Mutating an antibody Fv against a Kytococcus nucleotidyl transferase domain

The target is a polymerase nucleotidyl transferase domain-containing protein from Kytococcus, possibly just one domain of it: MLHTTPGRALARHRSELIALLARHGMTNPRVFGSVARREDVPGSDLDVLVDVTPQIDLLDLIDAAEEAEALLEVPVELVASRALRPGHEILRTAVAL

The starting Fv, with heavy and light each numbered sequentially: VH: QVQLVQSGAEVKKPGSSVKVSCKASGGSIRKELISWVRQAPGQGLEWMGWIARAYLAENYAQKFQGRVIITADESSNTAYMELNSLKSEDTAVYYCAKYNDYSTVKDSRNRVRVPDIWGQGTMVTVSS VL: DIVLTQTPLSLPVSLGDQASISCRSSQSLVLRNGDNNLHWYLQKPGQSPKLLIYKATNRFSGVPDRFSGSGSGTDFTLKISRVEAEDLGVYFCSQADRLLRATFGAGTKLELK

Every structure and effect described here comes from computer prediction, not measurement.

1. Heavy R53P/L56I tightens the predicted grip on the target. Both positions are in CDR-H2. Heavy L56 rests against target V79, and isoleucine keeps that contact while also reaching L84, so its branched shape may suit this greasy patch better. Position 53 makes no lasting contact as either residue, though proline could stiffen the loop. Heavy K31 loses its salt bridge to target E77. The two mutations can't be credited separately, and both carry forward in the running best.

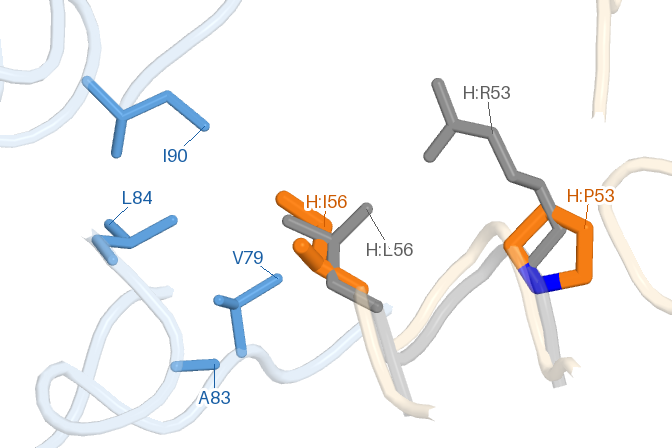
Heavy L56I and R53P near target V79, A83, L84 and I90, with old side chains gray, new ones orange and target residues blue. Throughout, dashed lines are the polar contacts of just the one model drawn; the text goes by what most predictions agree on, which may be fewer bonds.

2. With heavy L33F/W50Y, the modelled association deteriorates sharply. Heavy L33, in CDR-H1, only grazes target L58, whereas phenylalanine presses against L58 and I62. Tyrosine at 50 still meets L58, as tryptophan does. Heavy R113 gains a salt bridge to target E66, but heavy S108 lets go of D60. My reading is that the new ring crowds the target helix, or that tyrosine covers it less well. The pair is dropped.

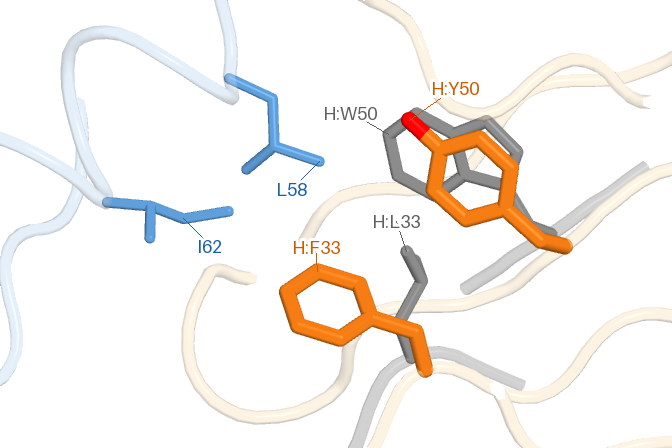
Heavy L33F and W50Y beside target L58 and I62.

3. Predicted affinity after heavy K31Y/light R98L is greatly reduced. In the running best, heavy K31 lies against target E77, and light R98, in CDR-L3, forms salt bridges with D57 and D60. The mutant has no reliable pose, so its contacts can't be read. Removing positive charge next to acidic residues is a plausible cause, and neither mutation stays.

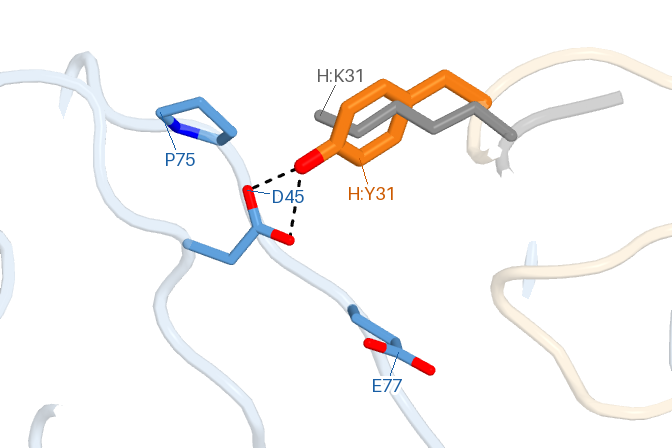
Heavy K31Y with target D45, P75 and E77.

4. With heavy L33I/R111K in place, the binder is expected to bind about the same. Isoleucine at 33 sits more firmly on target L58 without adding bulk. Lysine at 111, in CDR-H3, keeps arginine's contact with L59 and its salt bridge to D63, but gives up the one to E66. Arginine's broad tip spans neighboring carboxylates more easily than lysine's amine. The swaps may be harmless or may cancel, and the running best stands.

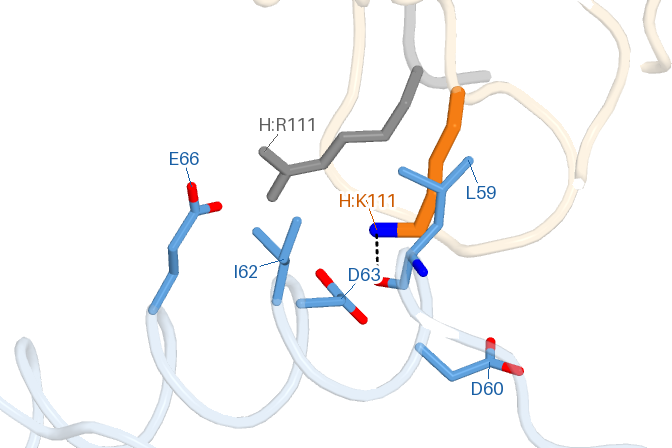
Heavy R111K with target L59, D60, I62, D63 and E66.

5. Heavy A54S/S108F substantially weakens predicted binding. Position 54 touches target E77 either way. Heavy S108, in CDR-H3, nestles against target L59 and D60 and hydrogen bonds to D60, while phenylalanine retains only the backbone hydrogen bond to D63. A large nonpolar ring may fit poorly on this acidic stretch, though the serine at 54 could share the blame. Heavy K31 regains its E77 salt bridge, but the design is set aside.

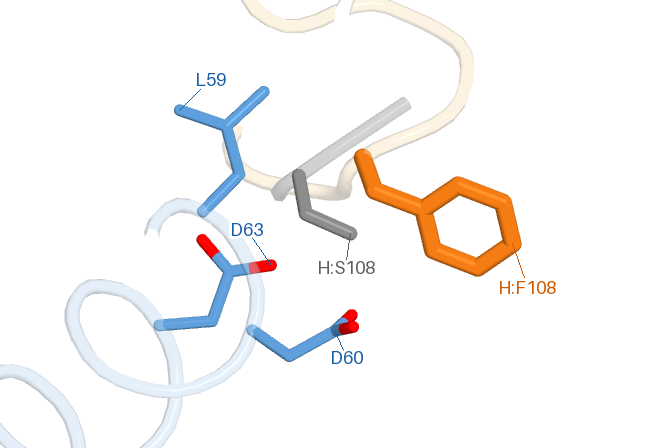
Heavy S108F beside target L59, D60 and D63.

6. For heavy R30Y/D101N, the prediction is a steep decline from the running best. Heavy R30, in CDR-H1, forms salt bridges with target D45, D47 and E77, and tyrosine merely leans on E77. Asparagine at 101 removes a negative charge close to target E66, which ought to help, but it makes no steady contact. Heavy S108 also slips off L59 and D60. Losing the arginine from an acidic cluster looks like the main cost, and both mutations are discarded.

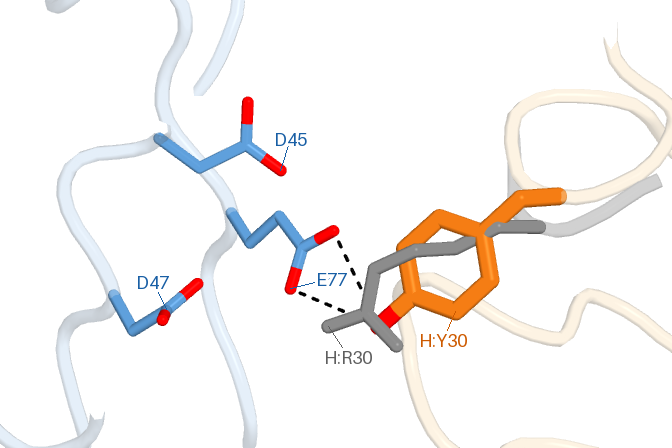
Heavy R30Y with target D45, D47 and E77.

7. The computed grip of the heavy D107Y/light R98K variant loosens. Heavy D107 only brushes target D63, while tyrosine lies against E66 and E67 and hydrogen bonds to the E66 backbone. Light K98 just skims D57 and L59, without arginine's salt bridges to D57 and D60, and heavy S108 again leaves L59 and D60. Keeping the charge at 98 doesn't keep the pairing, so arginine's reach and shape may matter. The tyrosine could also be a liability, and neither is kept.

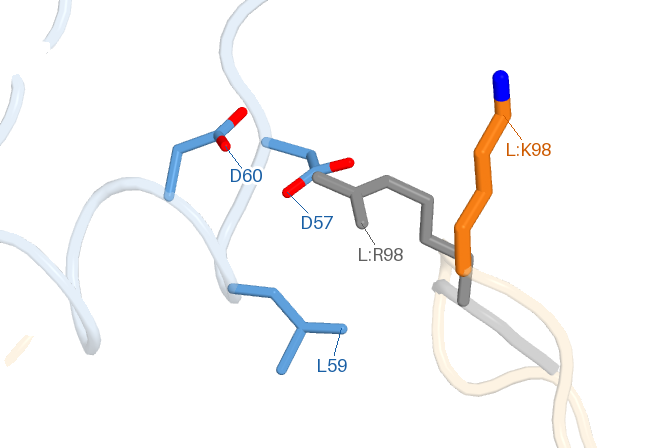
Light R98K with target D57, L59 and D60.

8. With heavy A52Y/Y55R, the predicted association gets much worse. Both alanine and tyrosine at 52 contact target L58. Heavy Y55 covers L58, L61 and I62, whereas arginine loses L61 and forms a salt bridge to E77. Heavy K31 also pairs with E77, while heavy R30 stops doing so. I suspect a charge is a poor substitute for a ring on this hydrophobic face, though tyrosine may also be too big for 52. The running best is unchanged.

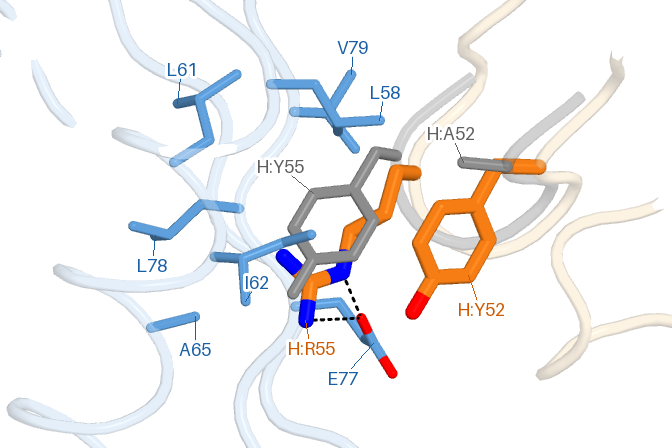
Heavy Y55R and A52Y with target L58, L61, I62, A65, E77, L78 and V79.

9. After heavy W50V/D101H, modelled affinity is far lower. Valine loses tryptophan's contact with target L58, and histidine relieves the like-charge pairing with E66 without finding a partner. The interface rearranges, with heavy L33 meeting target I62, heavy A57 meeting L58, and heavy S108 losing several contacts. Together with design 2, this suggests position 50 needs its large ring, although neither design tests that alone. This pair goes too.

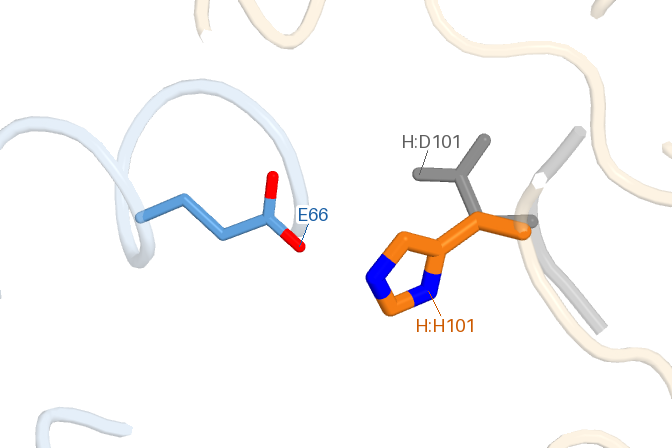
Heavy D101H near target E66.

10. Heavy Y55W/D107K plausibly leaves binding as it is, going by the prediction. Tryptophan keeps tyrosine's contacts with target L58, L61 and I62 and extends to A65 and L78. Lysine at 107 only grazes D63, just as aspartate does. So there seems to be room for a larger aromatic at 55, but the extra coverage brings no net gain here, and the pair isn't adopted.

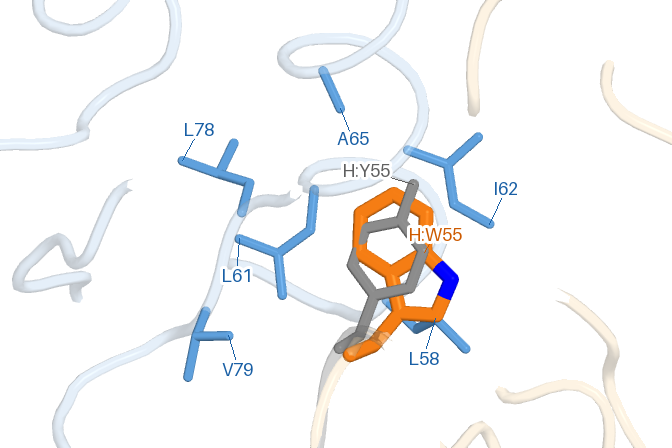
Heavy Y55W with target L58, L61, I62, A65, L78 and V79.

11. Heavy L33Y/D107Y is predicted to weaken binding severely. The original residues have only glancing contacts, heavy L33 with target L58 and heavy D107 with D63, and the mutant yields no trustworthy pose. Since isoleucine is tolerated at 33 and both aromatics appear in poor designs, I suspect limited space there. Tyrosine at 107 may contribute as well. Both are left behind.

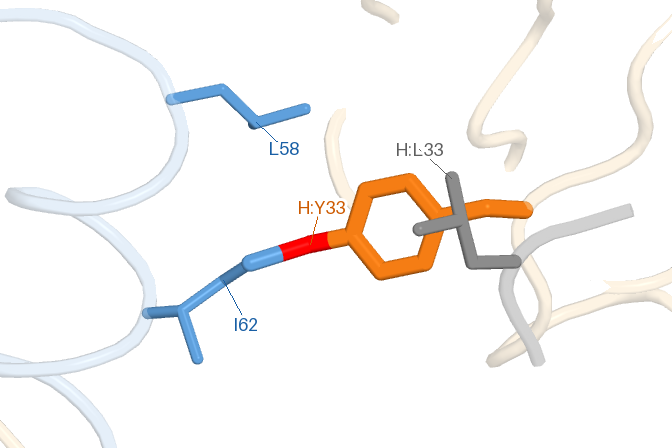
Heavy L33Y beside target L58 and I62.

12. Heavy A52L/N100Q comes out as a predicted improvement over the running best. Leucine contacts target L58 as alanine does, but offers more hydrophobic surface. Position 100, in CDR-H3, has no steady contact before or after. Heavy Y55 now also reaches target E77 and L78, and heavy K31 recovers its E77 salt bridge. Leucine may fill a gap that tyrosine overfills, though an indirect effect of the glutamine can't be excluded. Both join the running best.

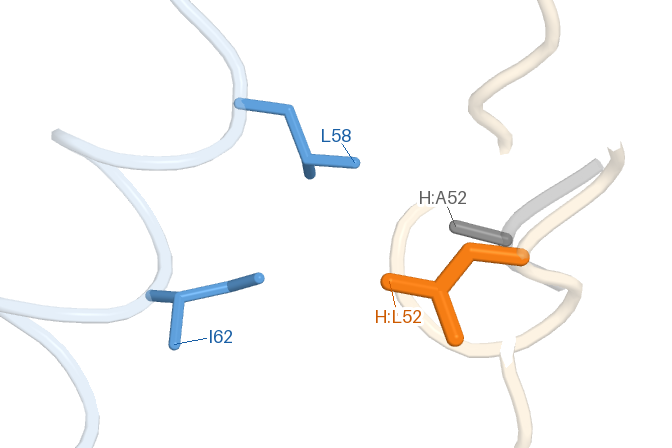
Heavy A52L beside target L58 and I62.

13. The modelled grip of the heavy K106F/D107Y variant loosens a great deal. Heavy K106 sits at the fringe of target D63 and E66, and heavy D107 at the fringe of D63. No dependable pose emerges for the mutant. Adjacent aromatics might distort CDR-H3, and the lost lysine may have supplied useful charge near the acidic helix. The mutations are not retained.

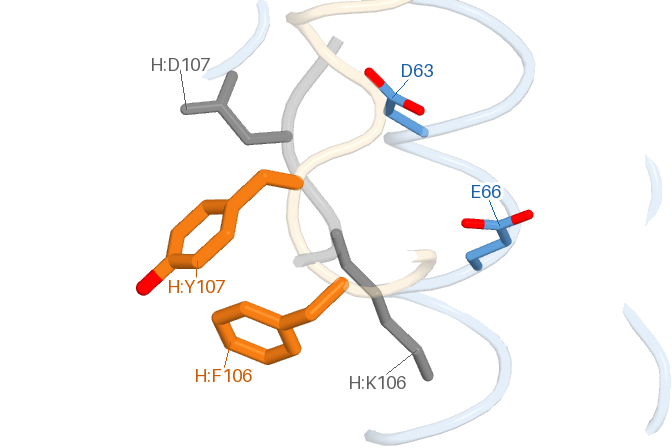
Heavy D107Y and K106F near target D63 and E66.

14. With heavy S28I/R113M, the computed association improves. Position 28, in CDR-H1, makes no steady contact as serine or isoleucine. Heavy R113, in CDR-H3, lightly touches target I62 and E66, and methionine lightly touches L59 instead. Heavy R111 gains a contact with I62. Removing a neighboring positive charge might let it settle, but the contacts don't really explain the gain. Both mutations carry forward.

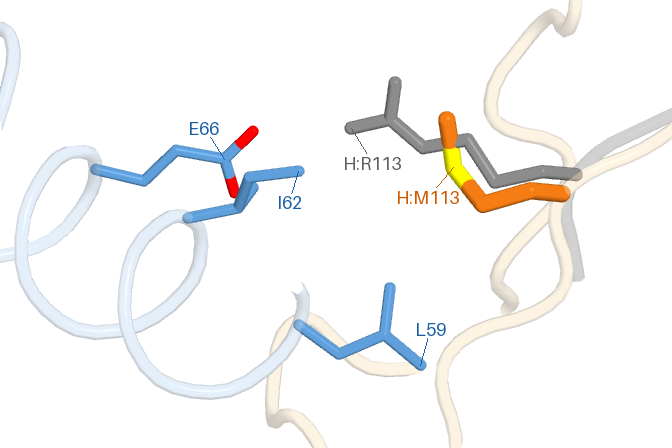
Heavy R113M with target L59, I62 and E66.

15. Predicted affinity after heavy L33R/light L100M drops sharply. Arginine at 33 loses leucine's slight touch on target L58, and methionine loses the contact that light L100, in CDR-L3, makes with L59. Light R98 and L99 pick up L59, while heavy K31 loses its E77 salt bridge and heavy Y55 leaves E77 and L78. A long, charged residue beside the hydrophobic patch may shift the whole pose, though the methionine could matter too. Neither is taken up.

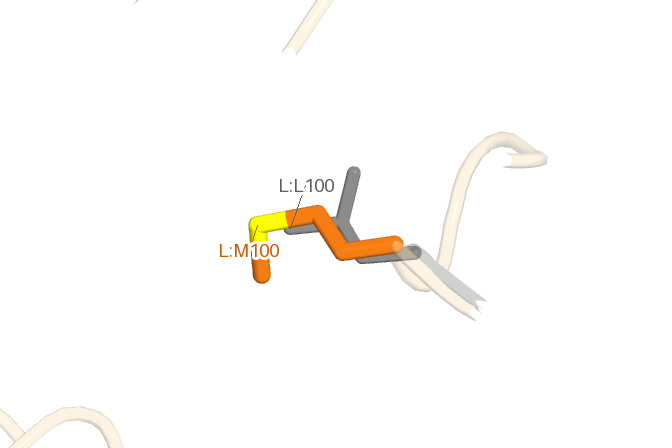
Light L100M, with the old binder laid onto the new pose and no target residue close enough to draw.

16. With heavy D107R/S108E in place, expected binding is about the same. Neither new residue makes a steady contact, so the light touch on target D63 and the serine's contacts with L59 and D60 disappear. Instead, heavy K106 forms a salt bridge with E66 and heavy R109 hydrogen bonds to the backbone of target Q55. The loop seems able to compensate, so the serine's hydrogen bond looks replaceable. The running best stays.

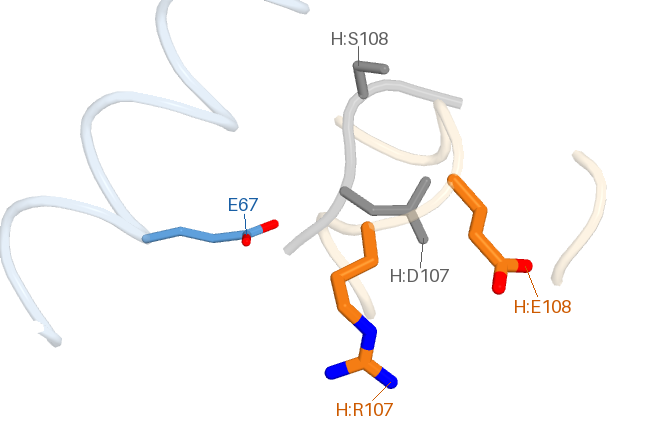
Heavy S108E and D107R near target E67, with the old binder laid onto the new pose.

The overall best is design 14, which carries heavy S28I/A52L/R53P/L56I/N100Q/R113M and the original light chain. It has a confidently modelled interface and is predicted to bind far better than the starting Fv: VH: QVQLVQSGAEVKKPGSSVKVSCKASGGIIRKELISWVRQAPGQGLEWMGWILPAYIAENYAQKFQGRVIITADESSNTAYMELNSLKSEDTAVYYCAKYQDYSTVKDSRNRVMVPDIWGQGTMVTVSS VL: DIVLTQTPLSLPVSLGDQASISCRSSQSLVLRNGDNNLHWYLQKPGQSPKLLIYKATNRFSGVPDRFSGSGSGTDFTLKISRVEAEDLGVYFCSQADRLLRATFGAGTKLELK

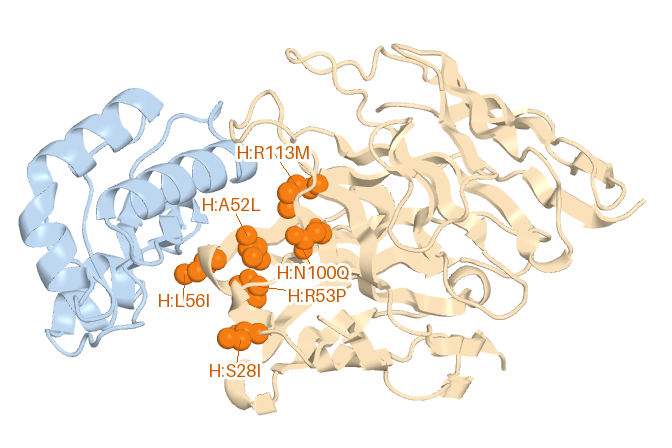
The whole final complex, with the target pale blue, the binder pale orange and side chains that differ from the start as orange spheres.

So what does this target want? Every design changes a pair of residues, so the preferences at single positions are inferences. The predictions favor a hydrophobic center with positive charges around it. On the target's L58/L61/I62 helix face, that means tryptophan at heavy 50, leucine at heavy 52, tyrosine or tryptophan at heavy 55, and leucine or isoleucine at heavy 33. Isoleucine at heavy 56 covers target V79 and L84, and light L100 covers L59.

Around the edge, the models favor heavy R30 and K31 facing the target's D45/D47/E77 cluster, arginine specifically at light 98 for D57 and D60, and arginine or lysine at heavy 111 for D63, with arginine also reaching E66.

The predictions argue against removing those charges, shrinking heavy W50, putting arginine at heavy 33 or 55, and adding aromatics at heavy 33, 52 or 106–108. They also show no net benefit from neutralizing heavy D101, although both designs that do so sacrifice another contact.